User: How does a nanobody grip a helical surface where acidic and basic side chains sit right beside hydrophobic patches? My target is a cobalamin adenosyltransferase-like domain-containing protein from a marine metagenome.

Target: MGTNEIVSKSSLEIHVLGDLDELSSVLGMVKVAGQTEELKSNIENIQNDLFNIGGEVALGNSGNELLKEDRIDILEKEIENINEHLPPLKEFLLPGENELSSKIHHARSVCRRAERSLVALMEKKSYRHIWIQYLNRLSDYLFVLARQSGKGEGQSERMWKRE

Starting nanobody: QVQLVESGGGSVQAGGSLRLSCAASGSTLSDYSFGWFRQAPGKEREGVAALSAVRGKTYYADSVKGRFTVSLDNAKNTVYLQMNSLKPEDTALYYCAARYGDSLLLLTAEVYDYWGQGTQVTVSA

The predicted pose of the binder on its target:
Amino acid sequence: MGTNEIVSKSSLEIHVLGDLDELSSVLGMVKVAGQTEELKSNIENIQNDLFNIGGEVALGNSGNELLKEDRIDILEKEIENINEHLPPLKEFLLPGENELSSKIHHARSVCRRAERSLVALMEKKSYRHIWIQYLNRLSDYLFVLARQSGKGEGQSERMWKRE
Amino acid sequence: QVQLVESGGGSVQAGGSLRLSCAASGSTLSDYSFGWFRQAPGKEREGVAALSAVRGKTYYADSVKGRFTVSLDNAKNTVYLQMNSLKPEDTALYYCAARYGDSLLLLTAEVYDYWGQGTQVTVSA
């Protein structure tokens, strides 16, 4: 007489999936606030990447590599392209320049939390390192994107002032 | 959680050298990236040097290239900033910062999560 045993997801995997879902939802708000079809398309591609990571985490499937390495290369190139046209930062930023940049800063914060959750999972289980690399580059991308978006007409980035 | 404590600051004449230390509490510095930042009175904070332990790469602001060297001692859980050929313009409060993982933006303060209290460096003409 045998018992069938169903292996459930750990609480760490559930936290990662929840954080990725939240990140995709916040990026949805960025997409709605976006002003160009190029931005909206880039955000949709990122949302698809997050879905692929989530699928790999949820299924525990080491044989199906849904997220491709070229997605990281694409983010790195975009970071370089945007950053080379930004002035050097001289202090901490204060978010709130406009609606779009504010939503992107929010998404970056959620992305950073998702990265921490994924690190915690990876310390307990052997999964693909590409997921952490992707979230790491995504947070950099969102940072430079928020800066670029905050430089609208007649506006400049607000910075923390040390008194 | 990472805690950072800087030391090694002080006064030196122009042309002199100092070595700053940043003691990190944590078991695995190889998973972290570190940055050194400075802020002079009435000036804005700037990144001066950074090290990605993840990739084994170092980065320097143009103003300090060739004079400053950042390094890591895993055995002592300590990050160092060797400052040579010091100039009065290097006078500032120096901060150590850390983040888990890597970044392409390690001279940017916003990418770091943990910060030390700072150590004063004063360079006399």

Model: It has to cover nonpolar surface while leaving charged groups with partners or access to water. Every structure and outcome here is computed, not measured in an assay. Numbering runs sequentially along each chain, without an antibody scheme, and residues are the binder's unless assigned to the target. The starting design, our current lead, binds in the model mainly through CDR3, with help from the framework.

User: Does R55S make it a weaker binder?

Model: No, predicted binding is about unchanged. Arg55 in CDR2 lies near another positive charge, target Arg137. Serine removes that pairing but makes no lasting contact, suggesting the repulsion costs little. Arg55 stays.

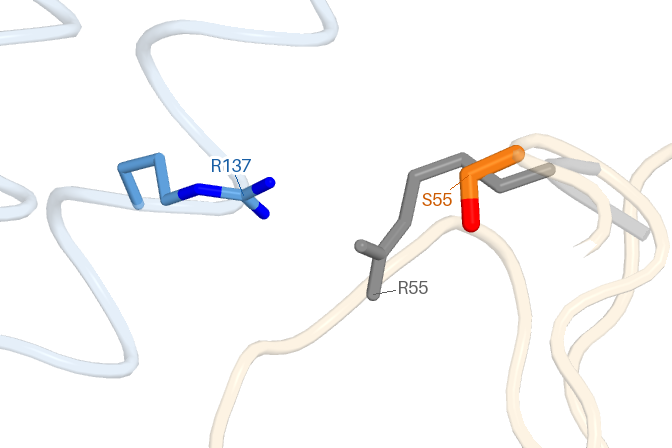
R55S near target Arg137, with the old side chain gray, the new one orange and the target blue. The close-ups each come from a single predicted structure, whose polar contacts are dashed; the text follows the consensus of the predictions, so the two can differ.

User: Would I regret ordering L104Y with T108V?

Model: Probably; predicted binding gets worse. In CDR3, Leu104 rests against target Glu76, Ile79 and Arg137. The larger tyrosine lies against target Ile79 and Glu80, the pose shifts, and framework Glu44 stops packing against target Lys90. Val108 meets target Phe143 as threonine does, so bulk at 104 is the likelier culprit, though neither substitution is tested alone.

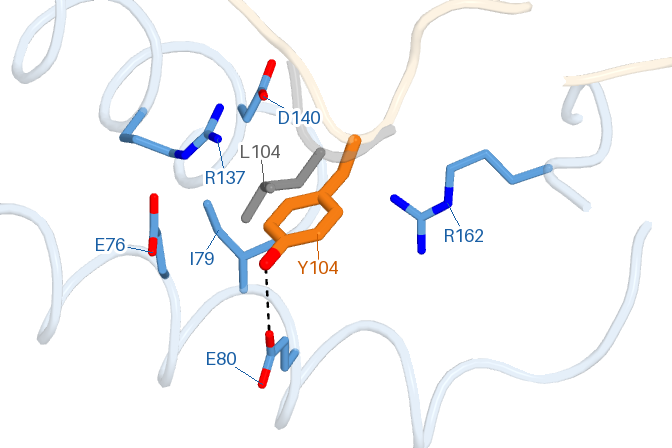
L104Y with target Glu76, Ile79, Glu80, Arg137 and Asp140.

User: Up, down, or flat: how does S103N affect binding?

Model: Down, in the prediction. Ser103 in CDR3 hydrogen-bonds to target Asp140. Asparagine keeps that bond and adds one to target Asn136, while Glu110 gains a salt bridge to target Arg108. These contacts don't explain the loss; perhaps the larger amide fits less comfortably than a hydroxyl.

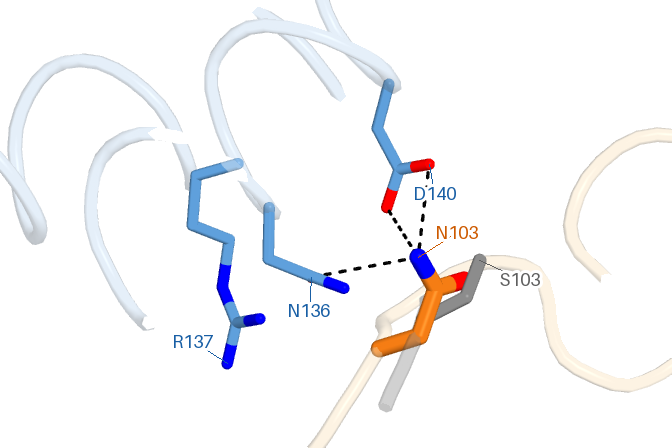
S103N with target Asn136, Arg137 and Asp140.

User: Does Y100D with E110Q improve binding, or is it a liability?

Model: Neither; this CDR3 pair is predicted to be neutral and is not kept. Asp100 gives up tyrosine's contact with target Val119. Gln110, like glutamate, lies against target Phe92, Leu93 and Phe143 and bonds to the Leu93 backbone, so those contacts seem not to need a charge. Elsewhere, Arg99 loses its salt bridge to target Glu115 as Glu44 gains one to target Lys90.

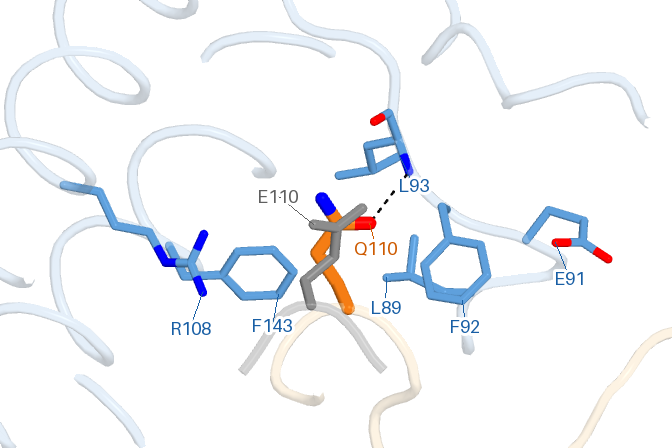
E110Q with target Phe92, Leu93, Arg108 and Phe143.

User: How should S103K rank against the current lead?

Model: Far below it in predicted binding. The model cannot place this mutant reliably. Lysine might seem a natural partner for target Asp140, but its long chain probably cannot fit where serine makes its hydrogen bond.

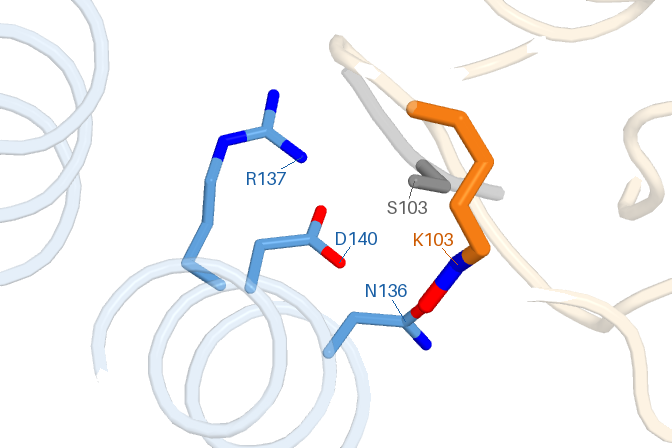
S103K with target Asn136, Arg137 and Asp140.

User: Give me a call on R55Y with Y100F: keep, cut, or indifferent?

Model: Indifferent; modelled binding is flat, so the current lead stands. Tyr55 replaces the repulsion near target Arg137 with a hydrogen bond to target Gln133, and Phe100 extends the ring's contact from target Val119 to Glu115 and Arg116. However, Arg99 loses its bridge to target Glu115, and Glu110 its backbone hydrogen bond with target Arg108. Gains and losses may cancel.

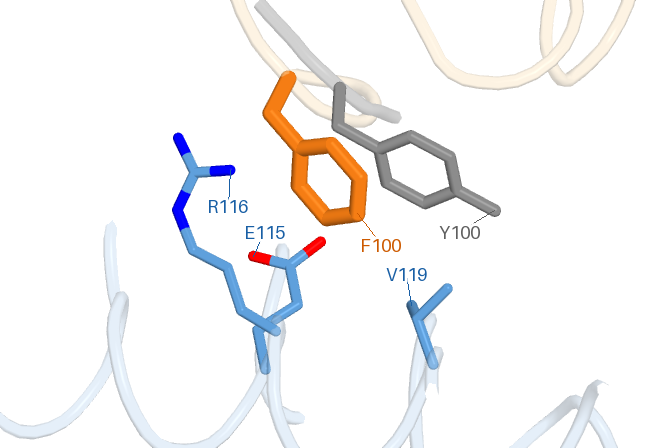
Y100F with target Glu115, Arg116 and Val119.

User: Does D31Y with V54E weaken binding?

Model: No, predicted binding is stronger, and this mutant becomes the current lead. Neither Asp31 in CDR1 nor Val54 in CDR2 holds a steady contact. Now Tyr31 covers target Val119 and Ile132, a nonpolar patch suited to a ring, while Glu54 hydrogen-bonds to target His129. Engaging loops beyond CDR3 plausibly helps, though the credit cannot be divided.

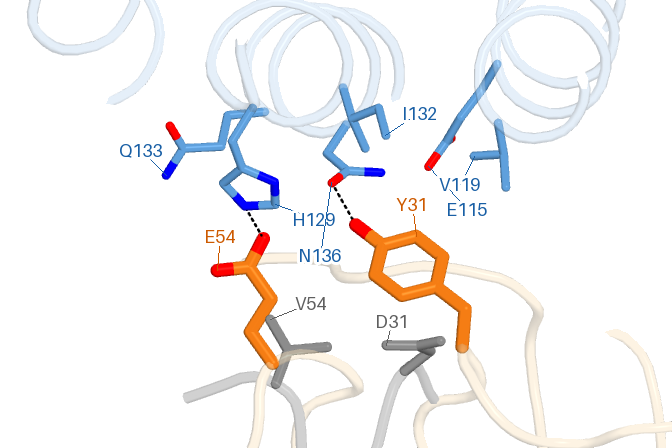
D31Y and V54E with target Val119, His129, Ile132 and Gln133.

User: Is Y31R, E54G, S103D and L105W a combination I'd regret ordering?

Model: Probably; predicted binding gets far worse, with no trustworthy pose. The mutant removes both newly engaged side chains, puts an acid at 103 where serine bonds to target Asp140, and enlarges CDR3's Leu105, which sits against target Asp140 and Phe143. Lost contacts, repulsion and crowding could all contribute.

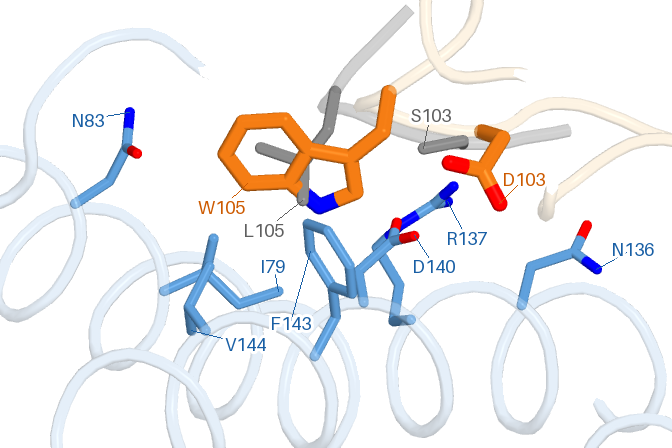
L105W and S103D with target Ile79, Asn136, Asp140, Phe143 and Val144.

User: Is binding up, down, or flat with G101A?

Model: Down, as computed. Gly101 in CDR3 only grazes target Glu115 and Asn136, and alanine adds just a glancing touch on target Ile132. The contacts offer no clear cause. The methyl group may restrict the loop without supplying useful packing.

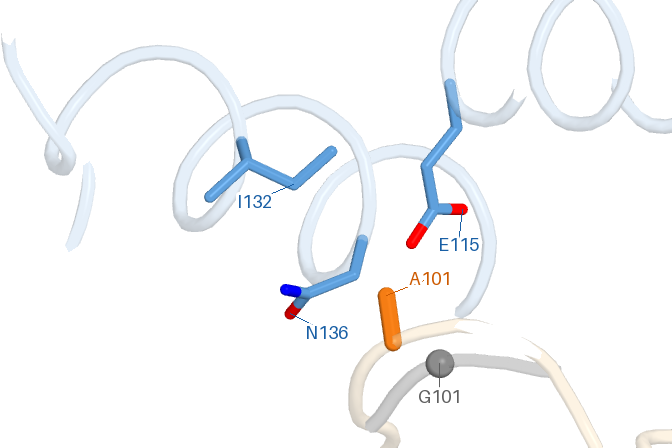
G101A with target Glu115, Ile132 and Asn136.

User: Do Y31L, Y100H, S103Q and D113T together improve binding, or are they a liability?

Model: They are a large predicted liability, and no reliable complex emerges. The mutant replaces both tyrosines on target Val119, removes the charge that CDR3's Asp113 pairs with target Arg112, and lengthens residue 103. That fits the other Ser103 replacements, but no single substitution can be blamed.

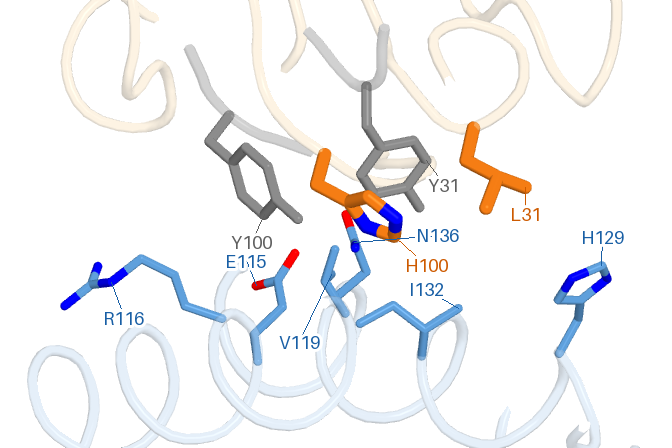
Y100H and Y31L with target Arg116, Val119 and Ile132.

User: Where does R99K with Y100S rank against the current lead?

Model: Below it in predicted binding. In CDR3, Lys99 trades arginine's closeness to target Arg112 for a salt bridge to target Glu115, and Asp113 gains one to target Arg116. But Ser100 only brushes the surface, whereas tyrosine leans on target Arg116 and Val119. Better charge pairing may not repay the lost packing.

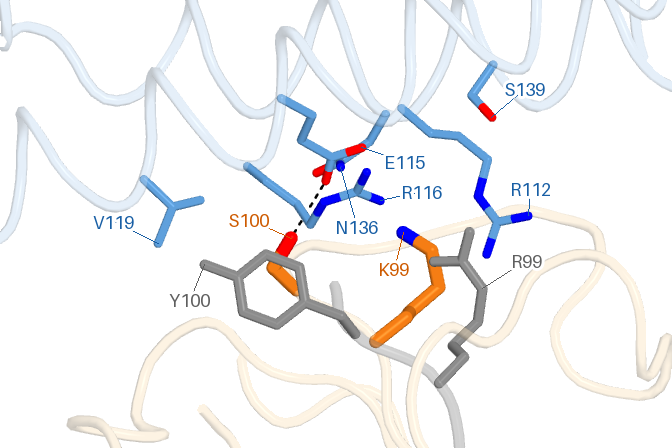
R99K and Y100S with target Arg112, Glu115, Arg116 and Val119.

User: Keep, cut, or indifferent on Y100E with L105I?

Model: Cut; predicted binding worsens. Ile105 retains leucine's contacts with target Asp140 and Phe143. Glu100 loses the ring's packing and scarcely reaches target Glu115 and Arg116. That points toward position 100, although isoleucine's different branching could also matter.

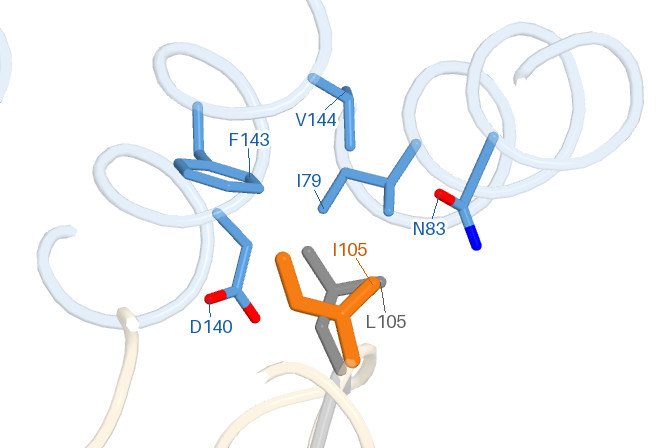
L105I with target Asp140, Phe143 and Val144.

User: Does V111I make this a weaker binder?

Model: No, a stronger one by prediction, and it joins Tyr31 and Glu54 in the current lead. Val111 in CDR3 merely skims target Arg108, whereas isoleucine, one carbon larger, reaches target Phe143. Added hydrophobic contact with that ring is the likely benefit.

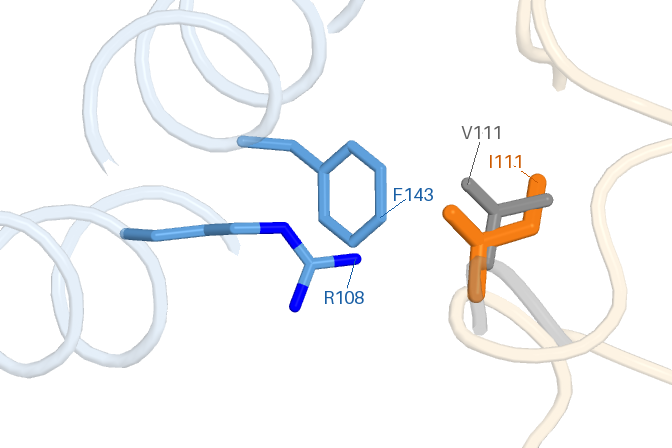
V111I with target Arg108 and Phe143.

User: Would I regret ordering D102F?

Model: Probably; modelled binding gets worse. Asp102 in CDR3 makes a backbone hydrogen bond with target Asn136. With phenylalanine, that bond moves to target Arg137, and the ring lies against target Glu76 and Arg137. The pose shifts: Arg55 gains a salt bridge to target Glu76, while Tyr31 trades target Ile132 for His129. The rearrangement may cost more than it returns.

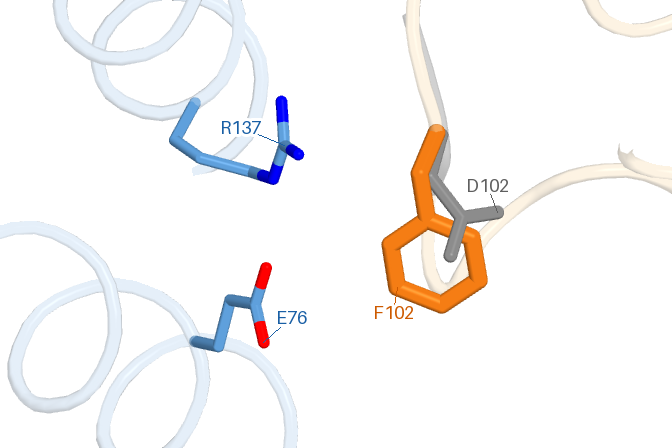
D102F with target Glu76 and Arg137, the old binder laid onto the new pose.

User: Up, down, or flat for Y100R, G101F, D102F and L104P together?

Model: Up, in the prediction, making this the current lead. Arg100 keeps the contact with target Val119 and adds a backbone hydrogen bond with target Asn136. Phe101 covers target Ile132, Gln133 and Asn136, where glycine offers little. Phe102 meets target Glu76, with its backbone bond again moving to Arg137. Pro104 gives up leucine's backbone bond with target Asp140 and sits against target Glu76, Ile79 and Glu80.

The pose shifts, with Arg55 pairing with target Glu76 and Arg99 bonding to target Asn136. Since D102F alone is unfavorable, its effect may depend on its neighbors, perhaps with proline shaping the loop, or the other substitutions may simply outweigh it.

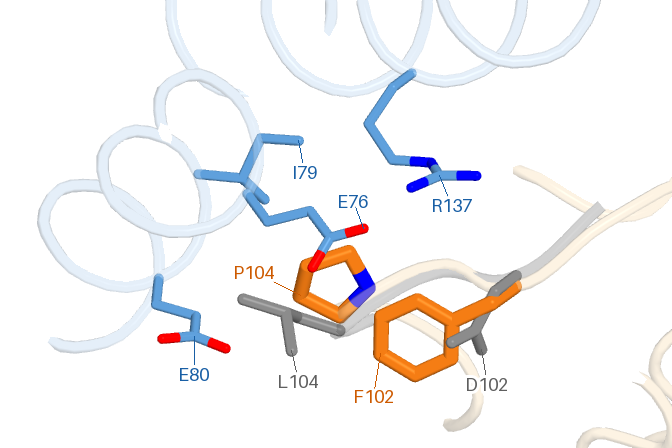
L104P and D102F with target Glu76, Ile79, Glu80 and Arg137, the old binder laid onto the new pose.

User: Is P104E an improvement or a liability?

Model: A predicted liability. Glutamate still touches target Glu76 and Ile79, but loses proline's contact with target Glu80 and brings negative charge close to Glu76. Repulsion and a looser backbone are both plausible causes, and Pro104 stays.

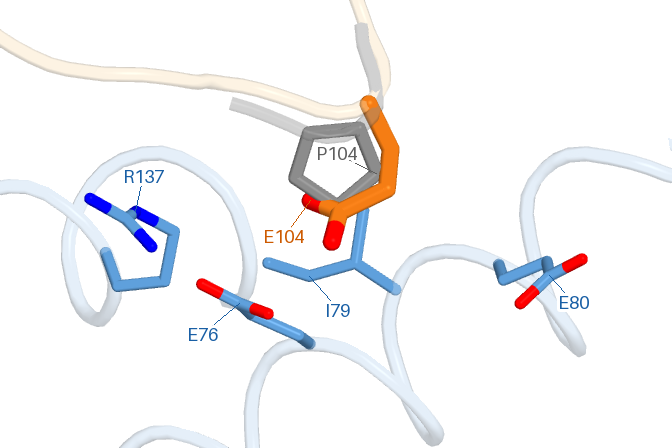
P104E with target Glu76, Ile79, Glu80 and Arg137.

User: How should T28A with S30K rank against the current lead?

Model: About level in predicted binding, so neither is carried forward. These CDR1 positions make no persistent target contact before or after, which probably explains why even an added charge matters little.

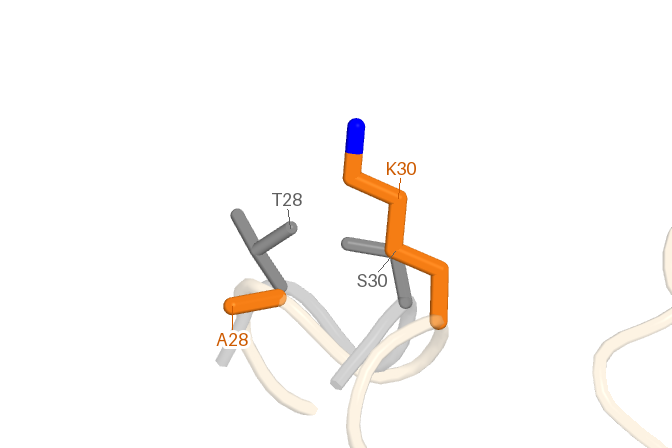
T28A and S30K, with no target residue close enough to draw.

User: Your call on R99I, E110I, I111A and D113S: keep, cut, or indifferent?

Model: Cut; predicted binding worsens greatly, leaving no dependable pose. In the current lead, Arg99 bonds to target Asn136 and Asp140, Glu110 to the target Leu93 backbone, and Asp113 to target Arg112. Isoleucine side chains cannot hydrogen-bond, and serine cannot form a salt bridge. Ile111 by now only grazes target Asp140, so the polar losses seem the likelier cause, though none is isolated.

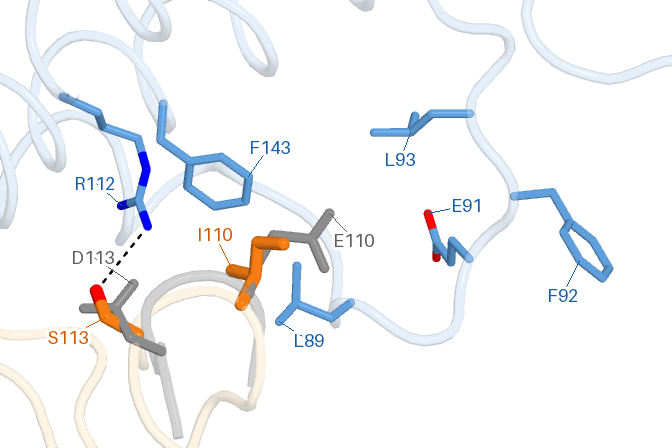
E110I and D113S with target Phe92, Leu93, Arg112 and Phe143.

User: Which design comes out best overall?

Model: The one carrying D31Y, V54E, Y100R, G101F, D102F, L104P and V111I. Its predicted binding is far better than the starting design's, and its interface is modelled with confidence.

Final nanobody: QVQLVESGGGSVQAGGSLRLSCAASGSTLSYYSFGWFRQAPGKEREGVAALSAERGKTYYADSVKGRFTVSLDNAKNTVYLQMNSLKPEDTALYYCAARRFFSPLLLTAEIYDYWGQGTQVTVSA

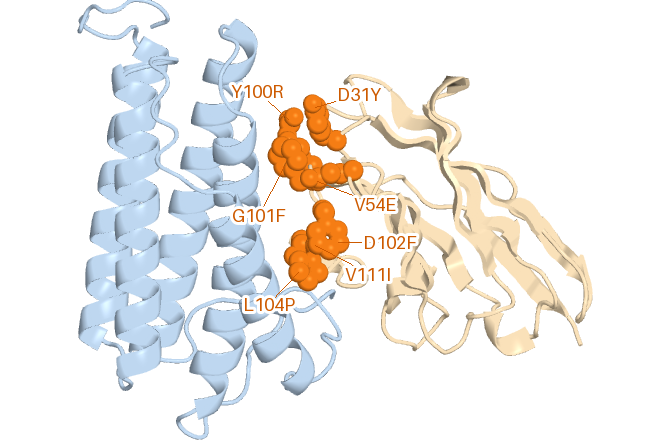
The whole final complex, target pale blue and binder pale orange, with side chains that differ from the start as orange spheres.

User: What does this target want from a binder?

Model: The predictions favor a CDR3 that combines nonpolar packing with well-placed polar anchors. Phe101 covers the region around target Ile132, Phe102 and Pro104 lie along the helix bearing target Glu76, and Leu105 reaches target Ile79 and Val144. Position 100 generally does best with enough bulk to meet target Val119. Ile111 and the Tyr31–Glu54 pair help when introduced, although their contacts change as the pose moves.

For anchors, the predictions favor a small hydroxyl at 103 and arginine at 99 facing target Asp140, an acid at 113 facing target Arg112, and glutamate or perhaps glutamine at 110 for the target Leu93 backbone. They argue against enlarging Ser103, placing an acid at 104 beside target Glu76, or stripping several polar anchors at once.